# Replacements in an antibody Fv against the ribonuclease P protein component

The target is the ribonuclease P protein component from Alphaproteobacteria: MSVRQPPVIQAPLIDRLTVRHQFLHVAQGRKASGRFVLLQANHPADVSGQSRSRIRFGLTASKKVGNAVTRNRARRRLRAAMLSLLPLHGRPGMDYVAVARTASVTADWTALLDELTALFLRLSSKSAHPTEPSPNAQA

The starting Fv, numbered sequentially along each chain: VH: QVQLVQSGAEVKKPGASVKVSCKASGYDFLLYSMEWVRQAPRQGLEWMGEIFFLRGSTRLNQKFKDRVTMTRDTSTSTVYMELSSLRSEDTAVYYCARSDLSIPADYWGQGTLVTVSS VL: DIVMTQTPLSLSVTPGQPASISCRSSQSLDESEGVTMLYWYLHKPGQPPQLLIYEASKRFSGVPDRFSGSGSGTDFTLKISRVEAEDVGVYYCMQALQTQLTFGGGTKVEIK

Every structure and effect described here comes from comparing computed models, and none has been measured.

1. The first trial is heavy L54I, in CDR-H2, where the leucine lies against D114 and T117 on a target helix. The replacement is predicted to improve binding, and this variant becomes the current lead. The isoleucine keeps target T117 and trades D114 for A118, while the backbone of heavy S57 gains a hydrogen bond to target D114. Branching closer to the main chain probably seats the loop better along the helix.

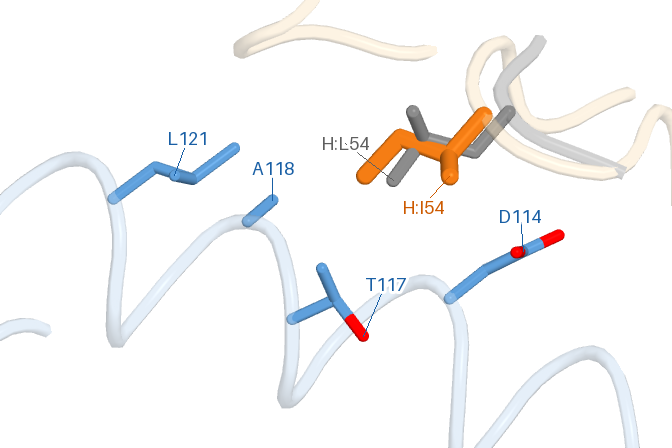
Heavy L54I beside target D114, T117, A118 and L121, with the old side chain in gray, the new one in orange and target residues in blue. Here and below, any dashes link polar atoms that lie close in one sampled model; the description keeps to bonds found in a majority of the models.

2. Heavy S102T adds a methyl group to a CDR-H3 serine that rests on target S33 and G34. Predicted affinity falls sharply, so the serine stays. The variant cannot be placed reliably on the target, which leaves no new contacts to read. My guess is that a residue so close to the target's backbone has no room for a branch.

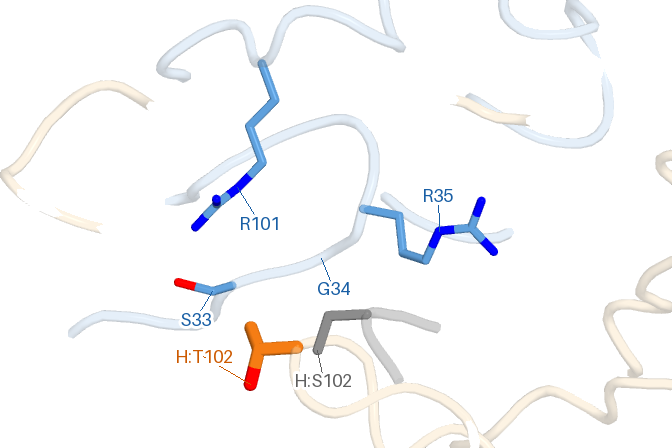
Heavy S102T with target S33, G34, R35 and R101.

3. Heavy D100E lengthens the CDR-H3 aspartate that forms a salt bridge with target R122. This is predicted to destabilize the complex severely, and the current lead stands. No dependable binding geometry emerges. Since the charge is unchanged, the likely trouble is that the extra methylene puts the carboxylate out of position.

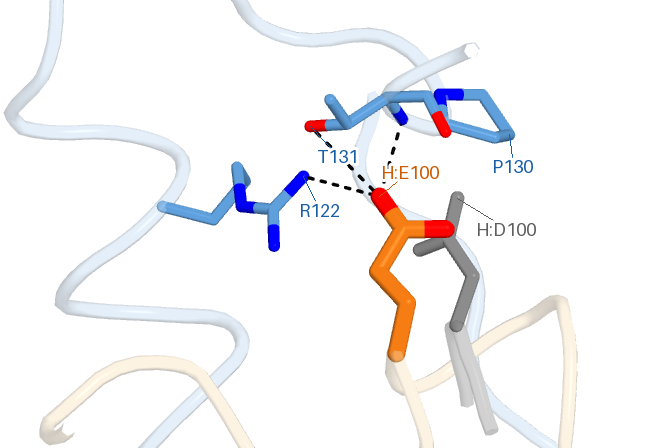
Heavy D100E near target R122, P130 and T131.

4. In CDR-L3, light T99W replaces a threonine that hydrogen-bonds to target T106. The replacement is expected to hurt a great deal and is dropped. The model is unsure how the partners now meet, but tryptophan lacks the threonine's hydroxyl, and its indole may simply be too large for the site.

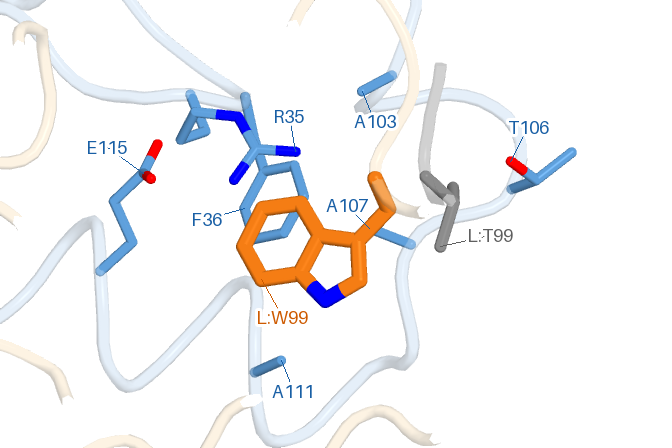
Light T99W, overlaid on the earlier design's pose, among target R35, F36, A103, T106 and A107.

5. Heavy S57R changes a CDR-H2 serine that sits against target T110 and A111 and hydrogen-bonds to target D114 through both backbone and side chain. It is predicted to impair binding badly, and the serine is retained. An arginine near an aspartate looks attractive on paper, yet no trustworthy arrangement is found. I suspect that the short hydroxyl reaches target D114 in a space too tight for arginine.

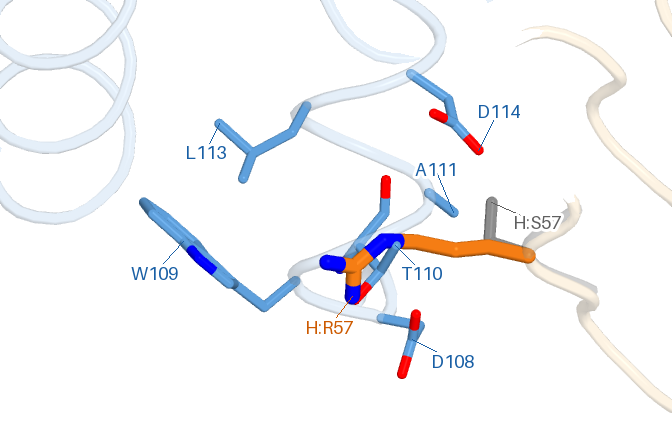
Heavy S57R, superimposed on the earlier design's pose, with target T110, A111, L113 and D114.

6. Heavy D100N puts an amide in place of the carboxylate paired with target R122. Predicted affinity falls steeply, and the aspartate stays. The asparagine still hydrogen-bonds to target R122, but the salt bridge is gone. Farther away, light E31 exchanges its hydrogen bonds to target T102 for a salt bridge with target R101, light S32 meets target K64 and V65, and heavy S57 loses its backbone bond to target D114. Together with trial 3, this suggests that the position needs both the charge and the length of aspartate.

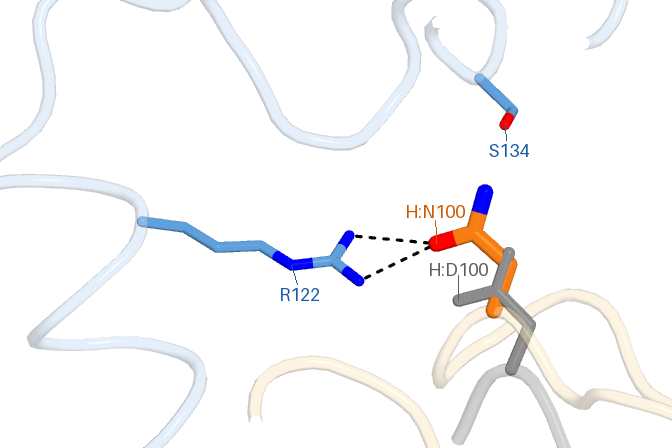
Heavy D100N beside target R122 and S134.

7. Heavy Y32S removes a CDR-H1 ring that only grazes target R122. The change is predicted to destabilize the complex greatly and is not kept. The variant's placement is uncertain, and so faint a contact does not explain so large a loss. Perhaps the tyrosine braces the antibody's own loops.

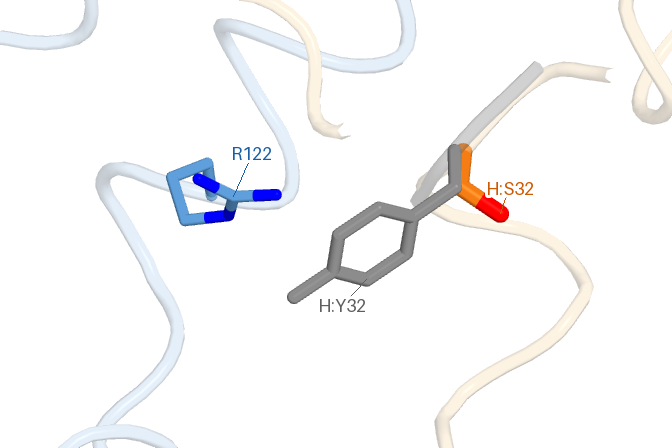
Heavy Y32S with target R122.

8. Heavy R55N shortens a CDR-H2 arginine that lies across target T110, L113 and D114. That arginine also forms a salt bridge and a main-chain hydrogen bond with target D114, and hydrogen-bonds to target T117 and the backbone of L113. The replacement is expected to hurt severely, so the current lead is unchanged. There is no reliable model of this complex, but asparagine presumably lacks the reach and charge to maintain the network.

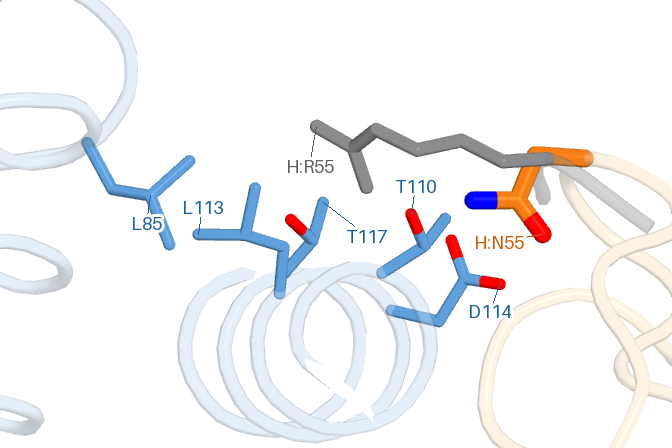
Heavy R55N, laid onto the earlier design's pose, with target T110, L113, D114 and T117.

9. This trial combines heavy F53Y with light L97R and Q98D. Heavy F53 has no consistent contact with the target; in CDR-L3, light L97 leans on target T102 and light Q98 brushes target R35 and A103. Together they are predicted to stabilize the complex, and all three enter the current lead. Light R97 still lies against target T102 and now hydrogen-bonds to it and to the backbone of target K64. Light D98 only skims target A103, and heavy Y53 finds no steady partner. Elsewhere, heavy S102 gains a hydrogen bond to the backbone of target S33, the light E31 backbone bonds to target K64, and light V35 meets target R101. The arginine's polar contacts are a plausible explanation, though the trial isolates none of the replacements.

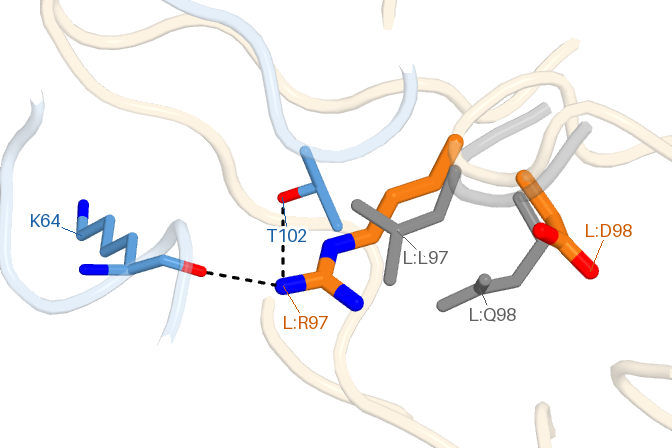
Light L97R and Q98D with target K64 and T102.

10. Heavy I54L, light R97L and light D98Q restore three starting residues. In the current lead, heavy I54 contacts target T117 and A118, light R97 bonds to target K64 and T102, and light D98 is at the edge of target A103. Predicted affinity falls a long way, and the reversions are discarded. Heavy L54 touches only target T117, and light L97 rests on target T102 without hydrogen bonds. The backbones of light Q98 and T99 bond to target R35, but light E31 loses its backbone bond to target K64, and light V35 and T99 lose their packing against target R101 and A103, respectively. Heavy Y53, the only remaining change from the start, evidently cannot sustain the gains alone, although the loss cannot be pinned on any one reversion.

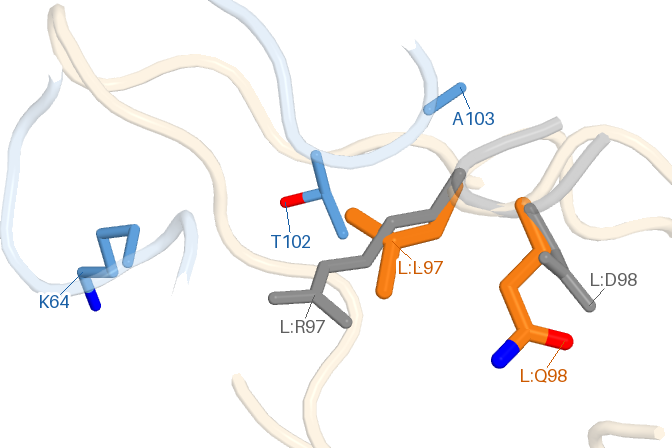
Light R97L and D98Q with target K64, T102 and A103.

11. Heavy I103L moves the branch point of a CDR-H3 residue in glancing contact with target T131. It is predicted to impair binding, and the isoleucine remains. Leucine makes the same marginal contact, so the interface offers no explanation. The β-branch may help to shape the loop.

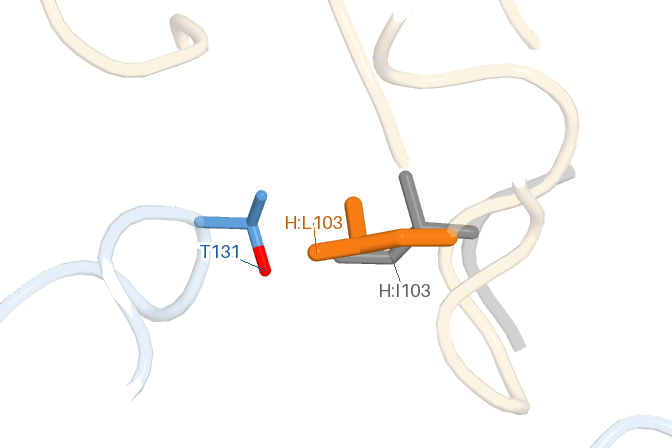
Heavy I103L near target T131.

12. Heavy F52G removes a CDR-H2 ring that nestles against target F36, A111, D114 and E115. Predicted affinity rises, and the glycine joins the current lead. It scarcely reaches target D114 itself, but its neighbors engage: heavy Y53 settles on target A118, the heavy G56 backbone hydrogen-bonds to target D114, and heavy S57 closes against that same aspartate. Heavy I54 gives up target T117. Losing the bulk, or gaining glycine's backbone freedom, probably lets the loop wrap more closely around target D114.

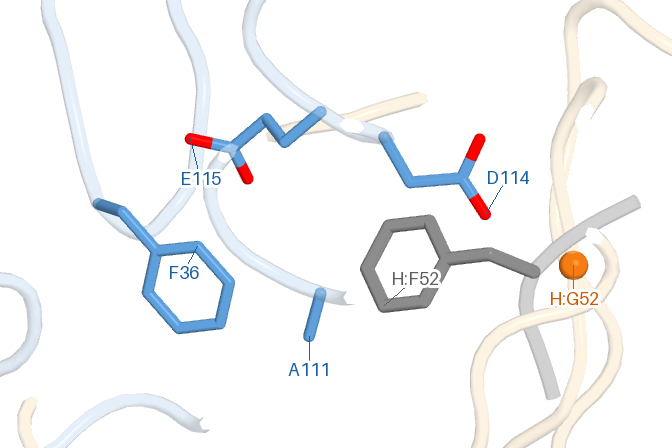
Heavy F52G among target F36, A111, D114 and E115.

13. Heavy Y53S trims the adjacent ring, which now lies over target D114 and A118. This is expected to hurt, and the tyrosine is kept. The serine makes no lasting contact, the backbones of heavy I54 and G56 lose their bonds to target D114, and heavy S57 no longer presses against it. Heavy I54 and L101 pick up target T117 and A118, respectively, apparently without making up the difference. With glycine next door, the ring seems to hold the loop in register on the helix.

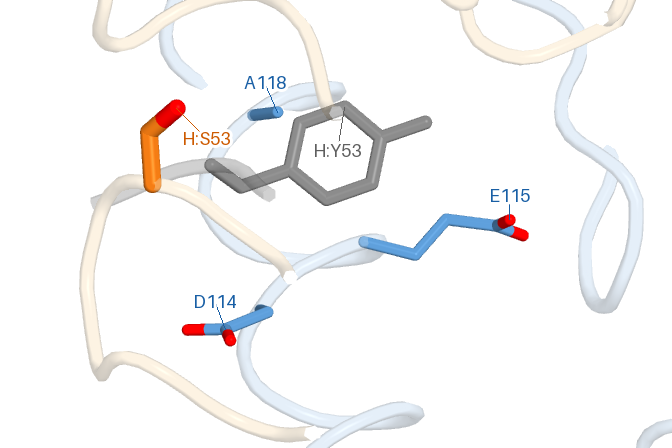
Heavy Y53S with target D114, E115 and A118.

14. Heavy P104R, light D30E and light L101A are made together. Heavy P104 and light L101 each lightly touch target R35, while light D30 rests against target K64. The combination is predicted to destabilize the complex substantially and is set aside. The model settles on no convincing arrangement. An arginine near target R35 could be repelled, and losing the proline or leucine could loosen the loops, but the three effects cannot be separated.

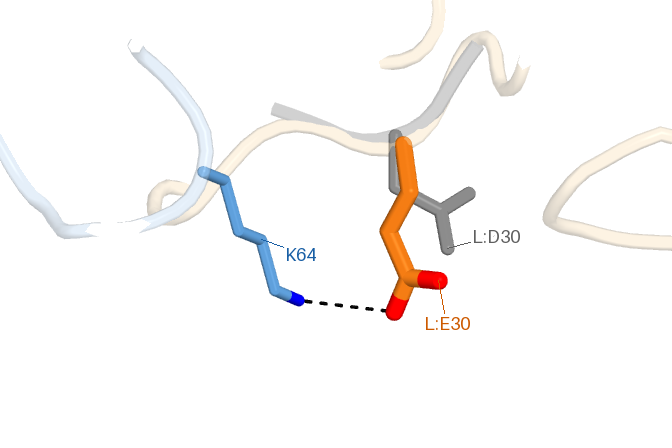
Light D30E beside target K64.

The best design is the one from trial 12, which carries heavy F52G, F53Y and L54I with light L97R and Q98D. Its interface is modelled with confidence, and it is predicted to bind far better than the starting Fv.

Its sequence is: VH: QVQLVQSGAEVKKPGASVKVSCKASGYDFLLYSMEWVRQAPRQGLEWMGEIGYIRGSTRLNQKFKDRVTMTRDTSTSTVYMELSSLRSEDTAVYYCARSDLSIPADYWGQGTLVTVSS VL: DIVMTQTPLSLSVTPGQPASISCRSSQSLDESEGVTMLYWYLHKPGQPPQLLIYEASKRFSGVPDRFSGSGSGTDFTLKISRVEAEDVGVYYCMQARDTQLTFGGGTKVEIK

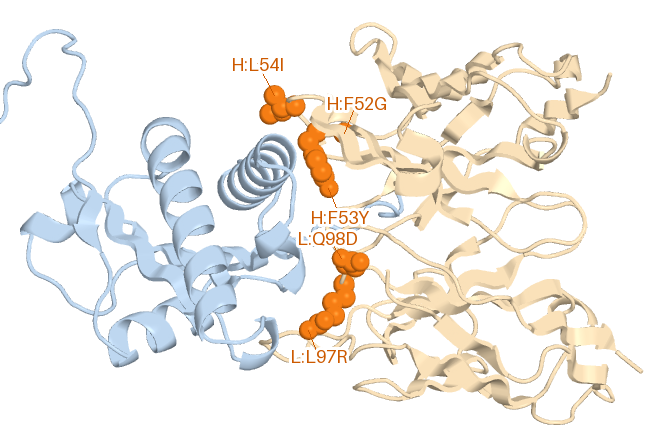
The whole final complex, with the target in pale blue, the binder in pale orange and the side chains that differ from the start as orange spheres.

The predictions favor a CDR-H2 that fits closely around target D114, with backbone hydrogen bonds from heavy positions 54 through 57. They prefer glycine at heavy 52 with an aromatic ring beside it at 53, isoleucine over leucine at 54, a long, positive arginine at 55 and a small hydroxyl at 57. In CDR-H3, they favor aspartate at heavy 100 for target R122 and an unbranched serine at heavy 102 against target S33 and G34. On the light chain, the preferred combination includes R97, which hydrogen-bonds to target K64 and T102 alongside light E31. Heavy E35 and E50 pair with target R35, and heavy L31 and L101 cover target L121 and L119, although these positions are untested.

The predictions argue against bulky residues at heavy 57 and light 99, and against altering the charge or length of heavy D100. They also favor leaving heavy Y32 and I103 in place, however little those residues appear to touch the target.